# A nanobody against the helical face of SdhE

The surface covered by this nanobody lies on SdhE, an FAD assembly factor from an unclassified Devosia. It is built mostly from helices, with loops at the edges, and mixes hydrophobic side chains with polar and charged ones.

The target sequence is: MTAGEEIAIRRKRLRYRAWHRGTKEMDLVLGPFADAHLENYDEAQLDKLEALMNEEDPPLLKWVLRQEEPPAHVDRSFLDLLIADHEARVAR

The starting nanobody is: QVQLQESGGGLVQAGGSLRLSCAASGSISSIAVLGWYRQAPGKLRELVAAINSDGFTIYADSVKGRFTISRDNAKNTVYLQMNSLKAEDTAVYYCNAFESSGGRVDQYWGQGTQVTVSS

Here is the predicted structure of the unmutated complex.
């Protein structure tokens, strides 16, 4: 398996995880983000998305809706990018 | 306090290119997300592109492959390179800085620069 095939498989896996969170609310936060941006992400960007998707969904949703401050370990700059994307979609 | 000033707008023929710049001044956080939004007459303001402090980007579907956002942290400046312009790109383009801190989200907006694409 080539390096290009490995990252393509990782992108598909993360896209699947983004759409299959178990609630419609979280699917609609992460799924469209992955559909729109993931195919061009390198390993570093995939690491950032994966780290967010490894968080528990109830707190992650509260962070995205700006109802709760994320803890210090969360990459605030990447989370803010996800929030900007989500808010742009719901405003349409 | 943060101030944002856009430049580079104007009139361009369809198929042409423009490059927008936005200089940020004041106390901008090094982790702020910088972005471009646009508003056409009679429409809601929409996100065009955003870039975070690590250089990671998002783009609206309507501009993917034609527009490129970039930032120069040394100059506190964000750019939008707009290629293959179409009439539907006609709008006022606004620079935005977005940051969250201490349970607050602060957004800052420039005054806007007009882009008009003629056939």
């Amino acid at each position: 398996m080539t390096a290009g095939e490995e990252i393509a498989i990782r992108r598909k896996r993360l896209r699947y995880r983004a759409w299959h969170r178990g609630t419609k609310e979280m699917d609609l936060v992460l799924g469209p983000f992955a559909d729109a941006h993931l195919e061009n992400y390198d390993e570093a960007q995939l690491d950032k998305l994966e780290a967010l998707m490894n968080e528990e969904d109830p707190p992650l949703l509260k962070w995205v809706l700006r109802q709760e401050e994320p803890p210090a370990h969360v990459d605030r700059s990447f989370l803010d990018l996800l929030i900007a994307d989500h808010e742009a979609r719901v405003a349409r | 306090q943060v101030q944002l000033q856009e430049s580079g707008g104007g009139l361009v023929q369809a198929g042409g290119s423009l490059r927008l710049s936005c200089a940020a001044s004041g106390s901008i956080s090094s982790i702020a997300v910088l972005g471009w939004y646009r508003q056409a007459p009679g429409k809601l303001r929409e996100l065009v592109a955003a870039i975070n402090s690590d250089g990671f980007t998002i783009y609206a579907d309507s501009v993917k492959g034609r527009f490129t956002i970039s930032r120069d942290n040394a100059k506190n400046t964000v750019y939008l390179q707009m290629n293959s312009l179409k009439a539907e790109d006609t709008a006022v383009y606004y620079c935005n800085a977005f940051e969250s801190s201490g349970g607050r989200v602060d957004q800052y907006w420039g005054q806007g620069t007009q882009v008009t694409v003629s056939s």

Residues are numbered sequentially along each chain, without an antibody numbering scheme. All structures and changes in binding described here are computed, and none is measured at the bench. Each mutant is made from the running best, initially the starting nanobody, and compared with it. Mutations are always in the binder.

## CDR2 and the surface around SdhE's L81

F56K is predicted to weaken binding sharply. In CDR2, F56 rests against the target's A44, Q45, K48 and F78, whereas the lysine mutant yields no reliable model of the complex. A positive charge probably suits this site poorly, as it replaces a hydrophobic ring beside the target's own K48.

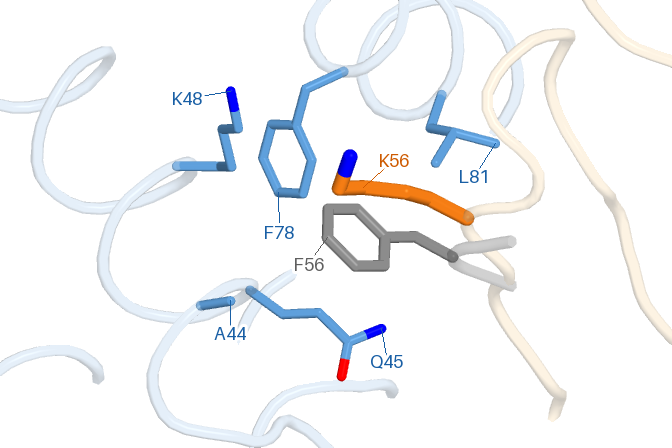
F56K near the target's A44, Q45, K48 and F78, with the old side chain gray, the new one orange and target residues blue. Here and below, any dashes link polar atoms that lie close in one sampled model; the text follows the consensus of the predictions, so the two can differ.

With A50P, predicted affinity decreases. The alanine only grazes the target's L81, while proline packs against it, and binder residues I31 and G102 gain backbone hydrogen bonds. These additions do not explain the decline, though proline may strain the strand leading into CDR2.

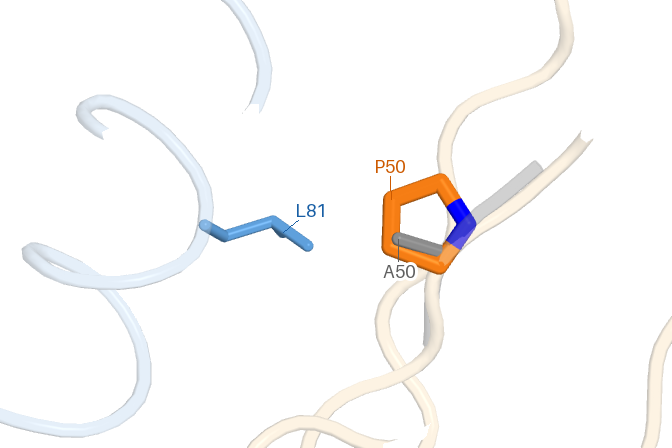
A50P beside the target's L81.

The pair I51V/G103R is predicted to strengthen binding. Position 51 hardly reaches the target's L81 with either side chain. In CDR3, a bond from the G103 backbone to SdhE's E69 gives way to one from arginine to the backbone of Q67. Arginine's reach may suit this loop, but neither mutation is tested alone. Both enter the running best.

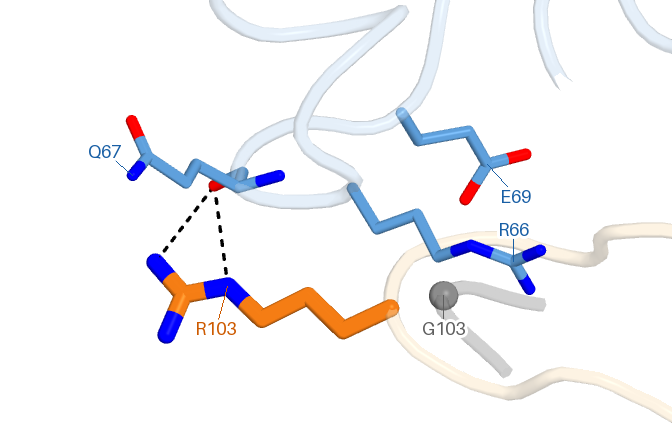
G103R with the target's R66, Q67 and E69.

A50V/Y59L is predicted to destabilize the complex considerably. Before and after, position 50 only brushes the target's L81, and position 59 its H37. Elsewhere some packing is gained, but the binder's F56 leaves SdhE's A44 and its K64 leaves A36. The harm may be indirect, through a shift in how CDR2 sits.

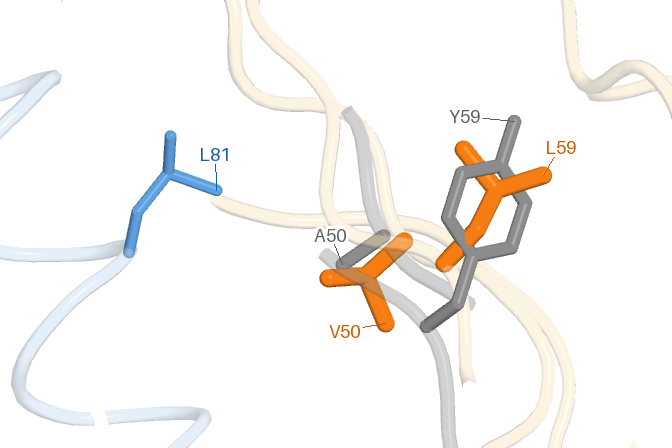
A50V, from the A50V/Y59L mutant, next to the target's L81.

## The loops around SdhE's S77 and D80

Predicted affinity decreases steeply for V51P/S100A. V51 makes little contact, but S100 hydrogen-bonds to the target's D80 through its side chain and to R76 and D80 through its backbone. The mutant has no dependable pose. Alanine lacks the hydroxyl and proline could distort CDR2, so either may be responsible.

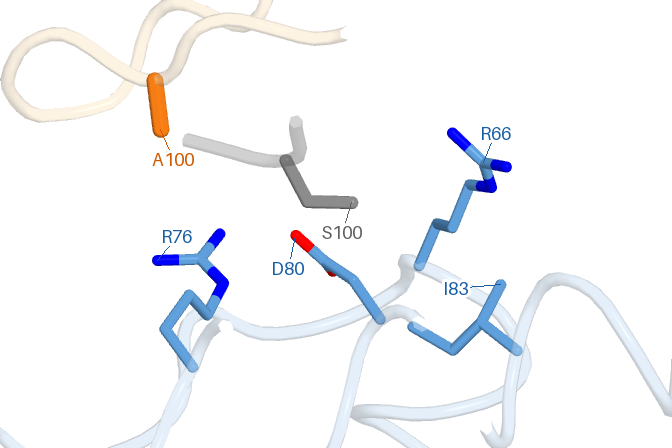
S100A, laid onto the earlier design's pose, with the target's R66, R76, D80 and I83.

N52Y/F98L is predicted to bind far more weakly. In the running best, N52 lies against SdhE's S77 and L81, and F98 against D80. No convincing complex emerges after the change. Tyrosine may crowd the helix, or leucine may cover it less well than the ring.

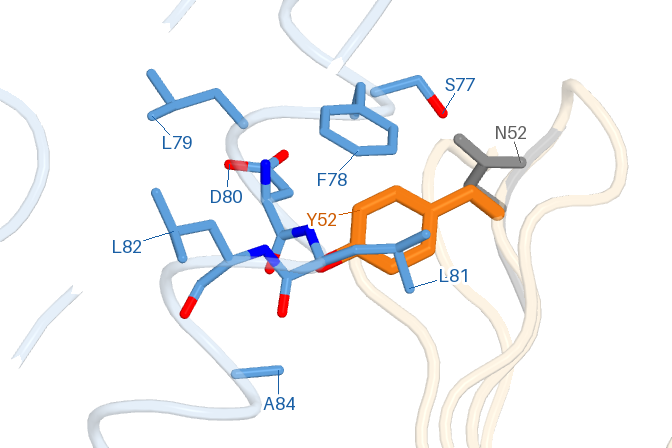
N52Y, overlaid on the earlier design's pose, among the target's S77, F78, D80 and L81.

E99G is predicted to diminish binding. Glutamate and glycine both make only marginal contact with the target's D80, and small packing changes elsewhere offer no clear explanation. Removing an acid near another acid might seem helpful, but glycine could also loosen CDR3.

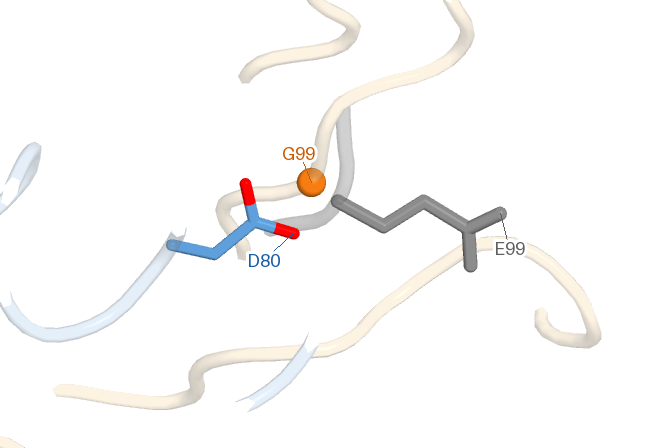
E99G near the target's D80.

## CDR1, CDR2 and the helices they cover

For F56S/I58L, predicted affinity decreases greatly. F56 covers the patch around SdhE's F78, while I58 nestles among its F33, H37, L81 and D85. The mutant cannot be placed with confidence. Serine gives up most of the hydrophobic bulk at one site and leucine alters the branching at the other, and their effects cannot be separated.

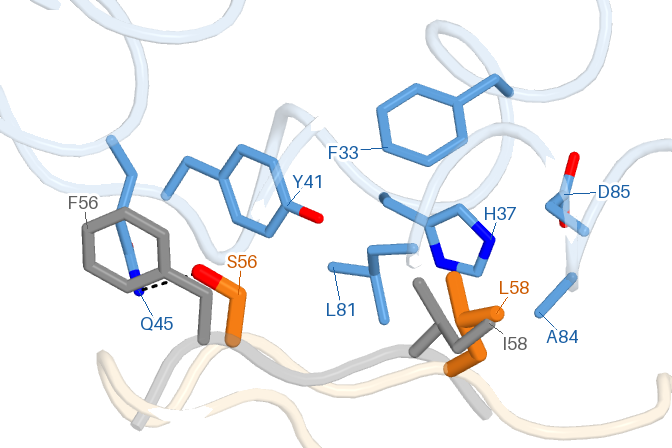
F56S/I58L with the target's F33, H37, Y41, Q45, L81 and D85.

D54K is predicted to destabilize the complex severely, leaving no trustworthy pose. D54 sits near the target's D75, so reversing its charge looks attractive. However, the target's K48 is also nearby, and lysine may simply trade one repulsion for a worse one.

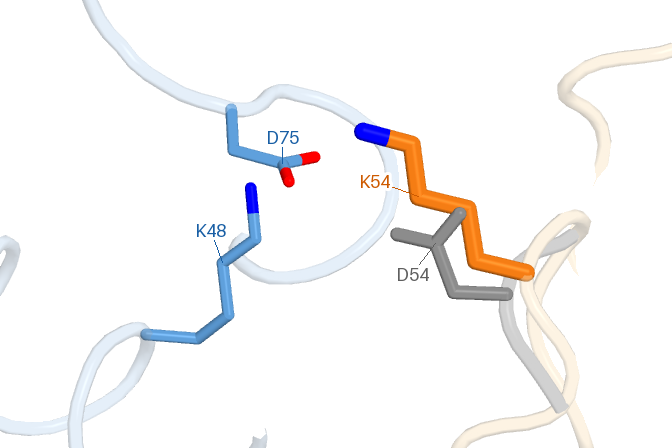
D54K with the target's K48 and D75.

V33P/Y59R is predicted to weaken binding. Proline keeps valine's packing on SdhE's D80 and L81, and arginine adds only a glancing contact with N40 to the faint one with H37. Meanwhile, the binder's S53 loses its hydrogen bonds to the target's S77, and S100 its side-chain bond to D80. Those losses plausibly account for the result.

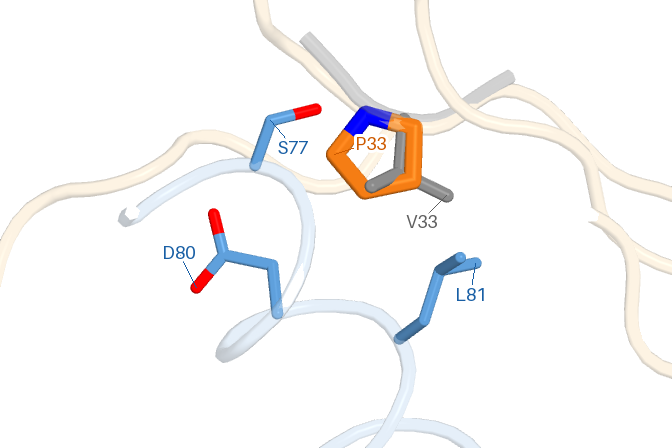
V33P against the target's S77, D80 and L81.

With A50L, the nanobody is predicted to bind more weakly. Leucine packs on the target's L81 and A84, where alanine scarcely touches L81. Neighboring contacts rearrange, and the binder's S53 and S100 lose backbone bonds to SdhE's S77 and R76, respectively. Every replacement tried here belongs to a poorer mutant, suggesting little room beyond alanine.

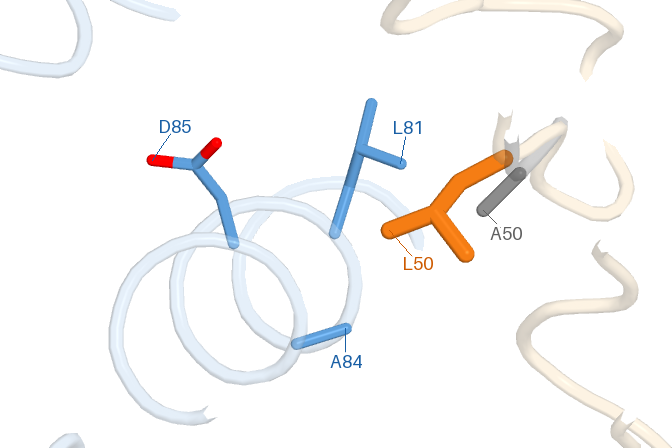
A50L beside the target's L81, A84 and D85.

A32T is predicted to boost binding. This CDR1 alanine has no consistent target contact, but threonine packs on SdhE's S77 and D80, bonding to S77 through its backbone and D80 through its side chain. In CDR3, G102 and V105 gain backbone bonds as S100 loses its own. A compact hydroxyl-bearing residue seems well matched to this polar stretch, and T32 joins the running best.

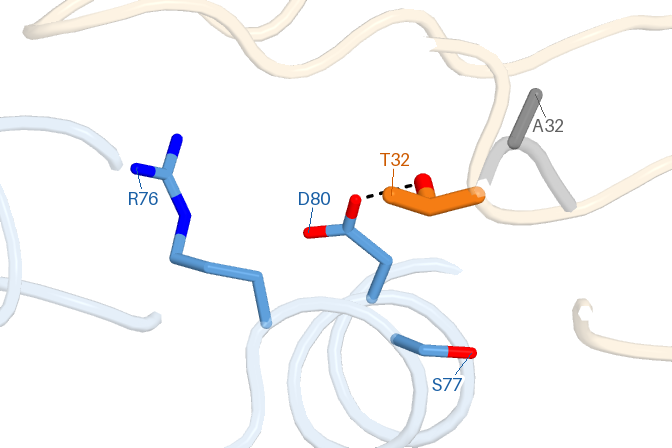
A32T with the target's R76, S77 and D80.

Predicted affinity decreases with I58H. Histidine forms hydrogen bonds to the target's H37 and D85, but gives up isoleucine's packing on F33. The binder's T32 and S53 also lose backbone bonds to SdhE's S77. The new polar contacts apparently fail to make up for the lost hydrophobic fit.

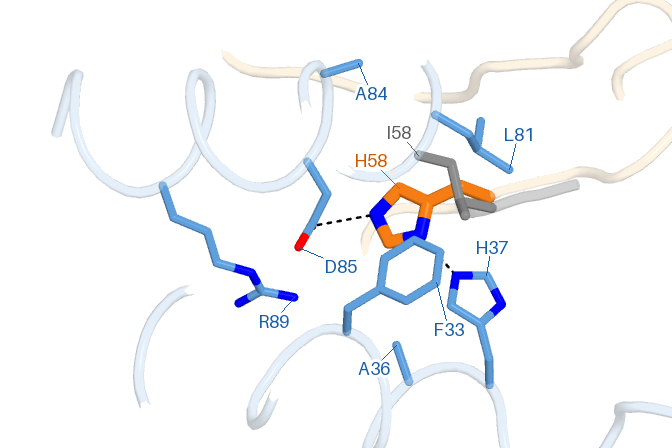
I58H among the target's F33, H37, L81 and D85.

T32P/I58S is predicted to diminish binding substantially. Proline still touches SdhE's D80 but makes none of threonine's hydrogen bonds. Serine, like histidine, bonds to the target's H37 and D85 while losing F33. Both changes remove contacts that seem useful, so neither can take sole blame.

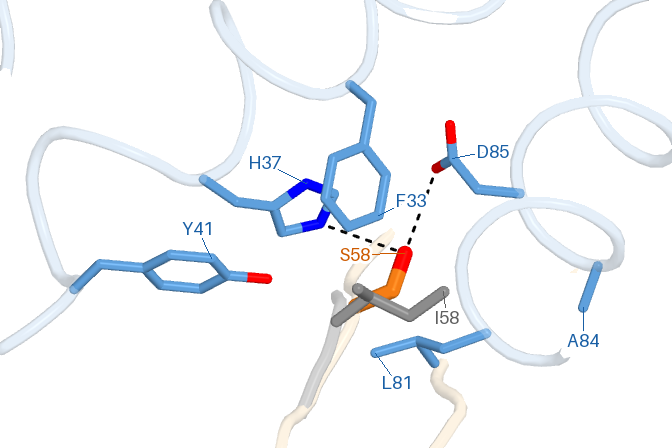
I58S with the target's F33, H37, L81 and D85.

## From SdhE's K48 patch to the CDR3 edge

F56M is predicted to stabilize the complex. Methionine retains contact with the target's Q45, K48 and F78 and exchanges A44 for Y41. The binder's D54 now forms a salt bridge with K48, which fits the earlier reading of D54K. Methionine is flexible like lysine but uncharged, and may keep the patch covered while letting that pair meet. It is carried into the running best.

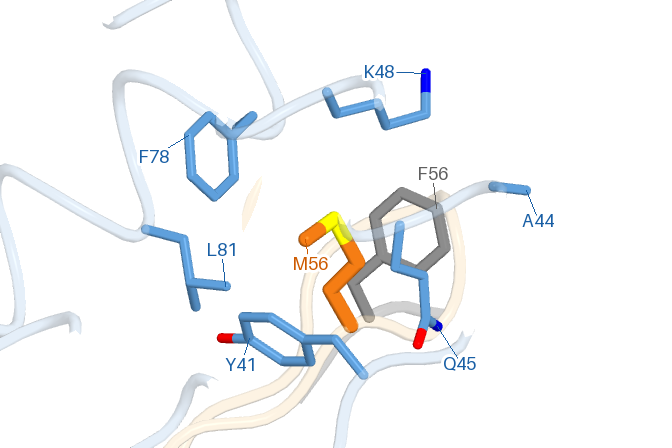
F56M with the target's Y41, A44, Q45, K48 and F78.

T32H/N52L is predicted to bind much more weakly. Histidine keeps a hydrogen bond to SdhE's D80, although its packing shifts toward R76. Leucine adds contact with the target's F78 but cannot reproduce the bonds N52 now makes to the side chain and backbone of S77. The binder's S53 also loses a bond to S77, so a disrupted polar network is a likely cause, whichever mutation drives it.

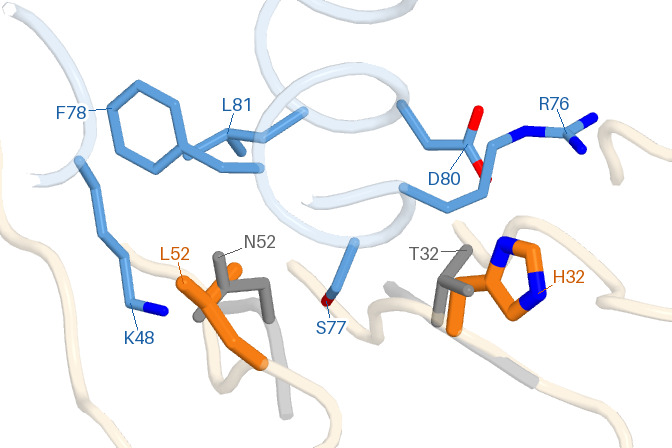
T32H/N52L around the target's R76, S77, F78, D80 and L81.

F98Y/Q107E leaves predicted affinity essentially unchanged. Tyrosine keeps the ring's packing on SdhE's D80 and A84, loses I83 and gains a hydrogen bond to E87. Position 107 loses its faint contacts with the target's R66 and E87, and V105 its backbone bond to R66. Gains and losses may cancel, and the running best stays as it is.

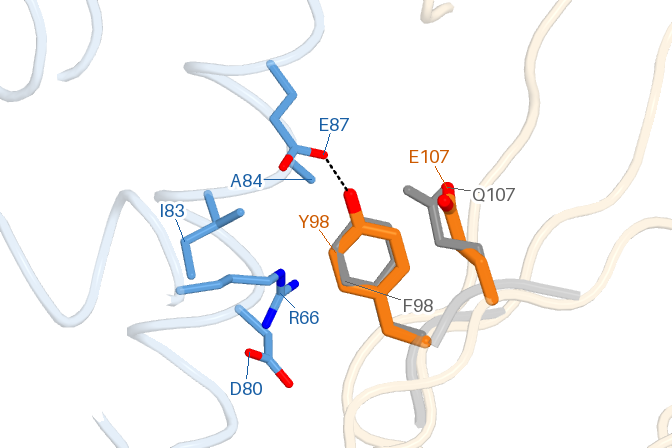
F98Y/Q107E with the target's R66, D80, I83, A84 and E87.

## What SdhE wants from a binder

The best design overall carries A32T/I51V/F56M/G103R. Its interface is modelled with confidence, and it is predicted to bind far more tightly than the starting nanobody.

Its sequence is: QVQLQESGGGLVQAGGSLRLSCAASGSISSITVLGWYRQAPGKLRELVAAVNSDGMTIYADSVKGRFTISRDNAKNTVYLQMNSLKAEDTAVYYCNAFESSGRRVDQYWGQGTQVTVSS

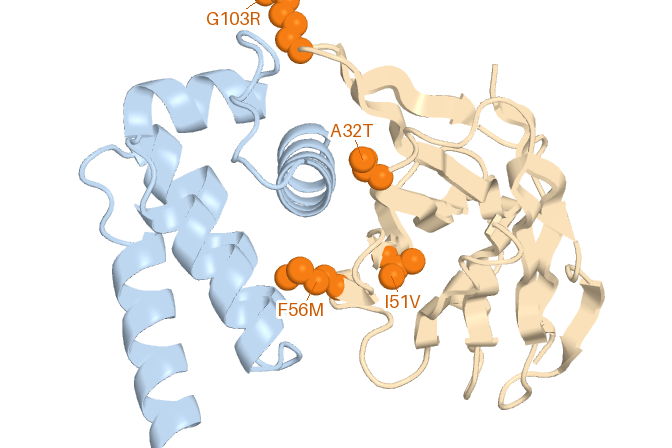
The whole final complex, with the target pale blue, the binder pale orange and side chains that differ from the start as orange spheres.

The predictions favor compact polar side chains facing the target's S77 and D80. The binder's T32 and S100 bond to D80, while N52 and S53 bond to S77. Of these choices, only threonine at 32 is supported by a single mutation.

Beside this network, they favor hydrophobic packing: methionine at binder position 56 against SdhE's Y41, Q45, K48 and F78, and isoleucine at 58 against its F33, H37 and L81. An aromatic ring at 98 covers the helix near the target's D80 and A84, and aspartate at 54 pairs with its K48. R103 lies against the target's E69 in the final model, though its contribution remains entangled with that of V51.

The predictions argue against lysine at binder positions 54 or 56, polar replacements at 58, glycine at 99 and enlarging A50. Every mutant that introduces proline also fares worse, although most carry a second change. Added contacts alone are a poor guide, since several mutants gain them while disturbing the bonds to SdhE's S77 and are predicted to bind more weakly.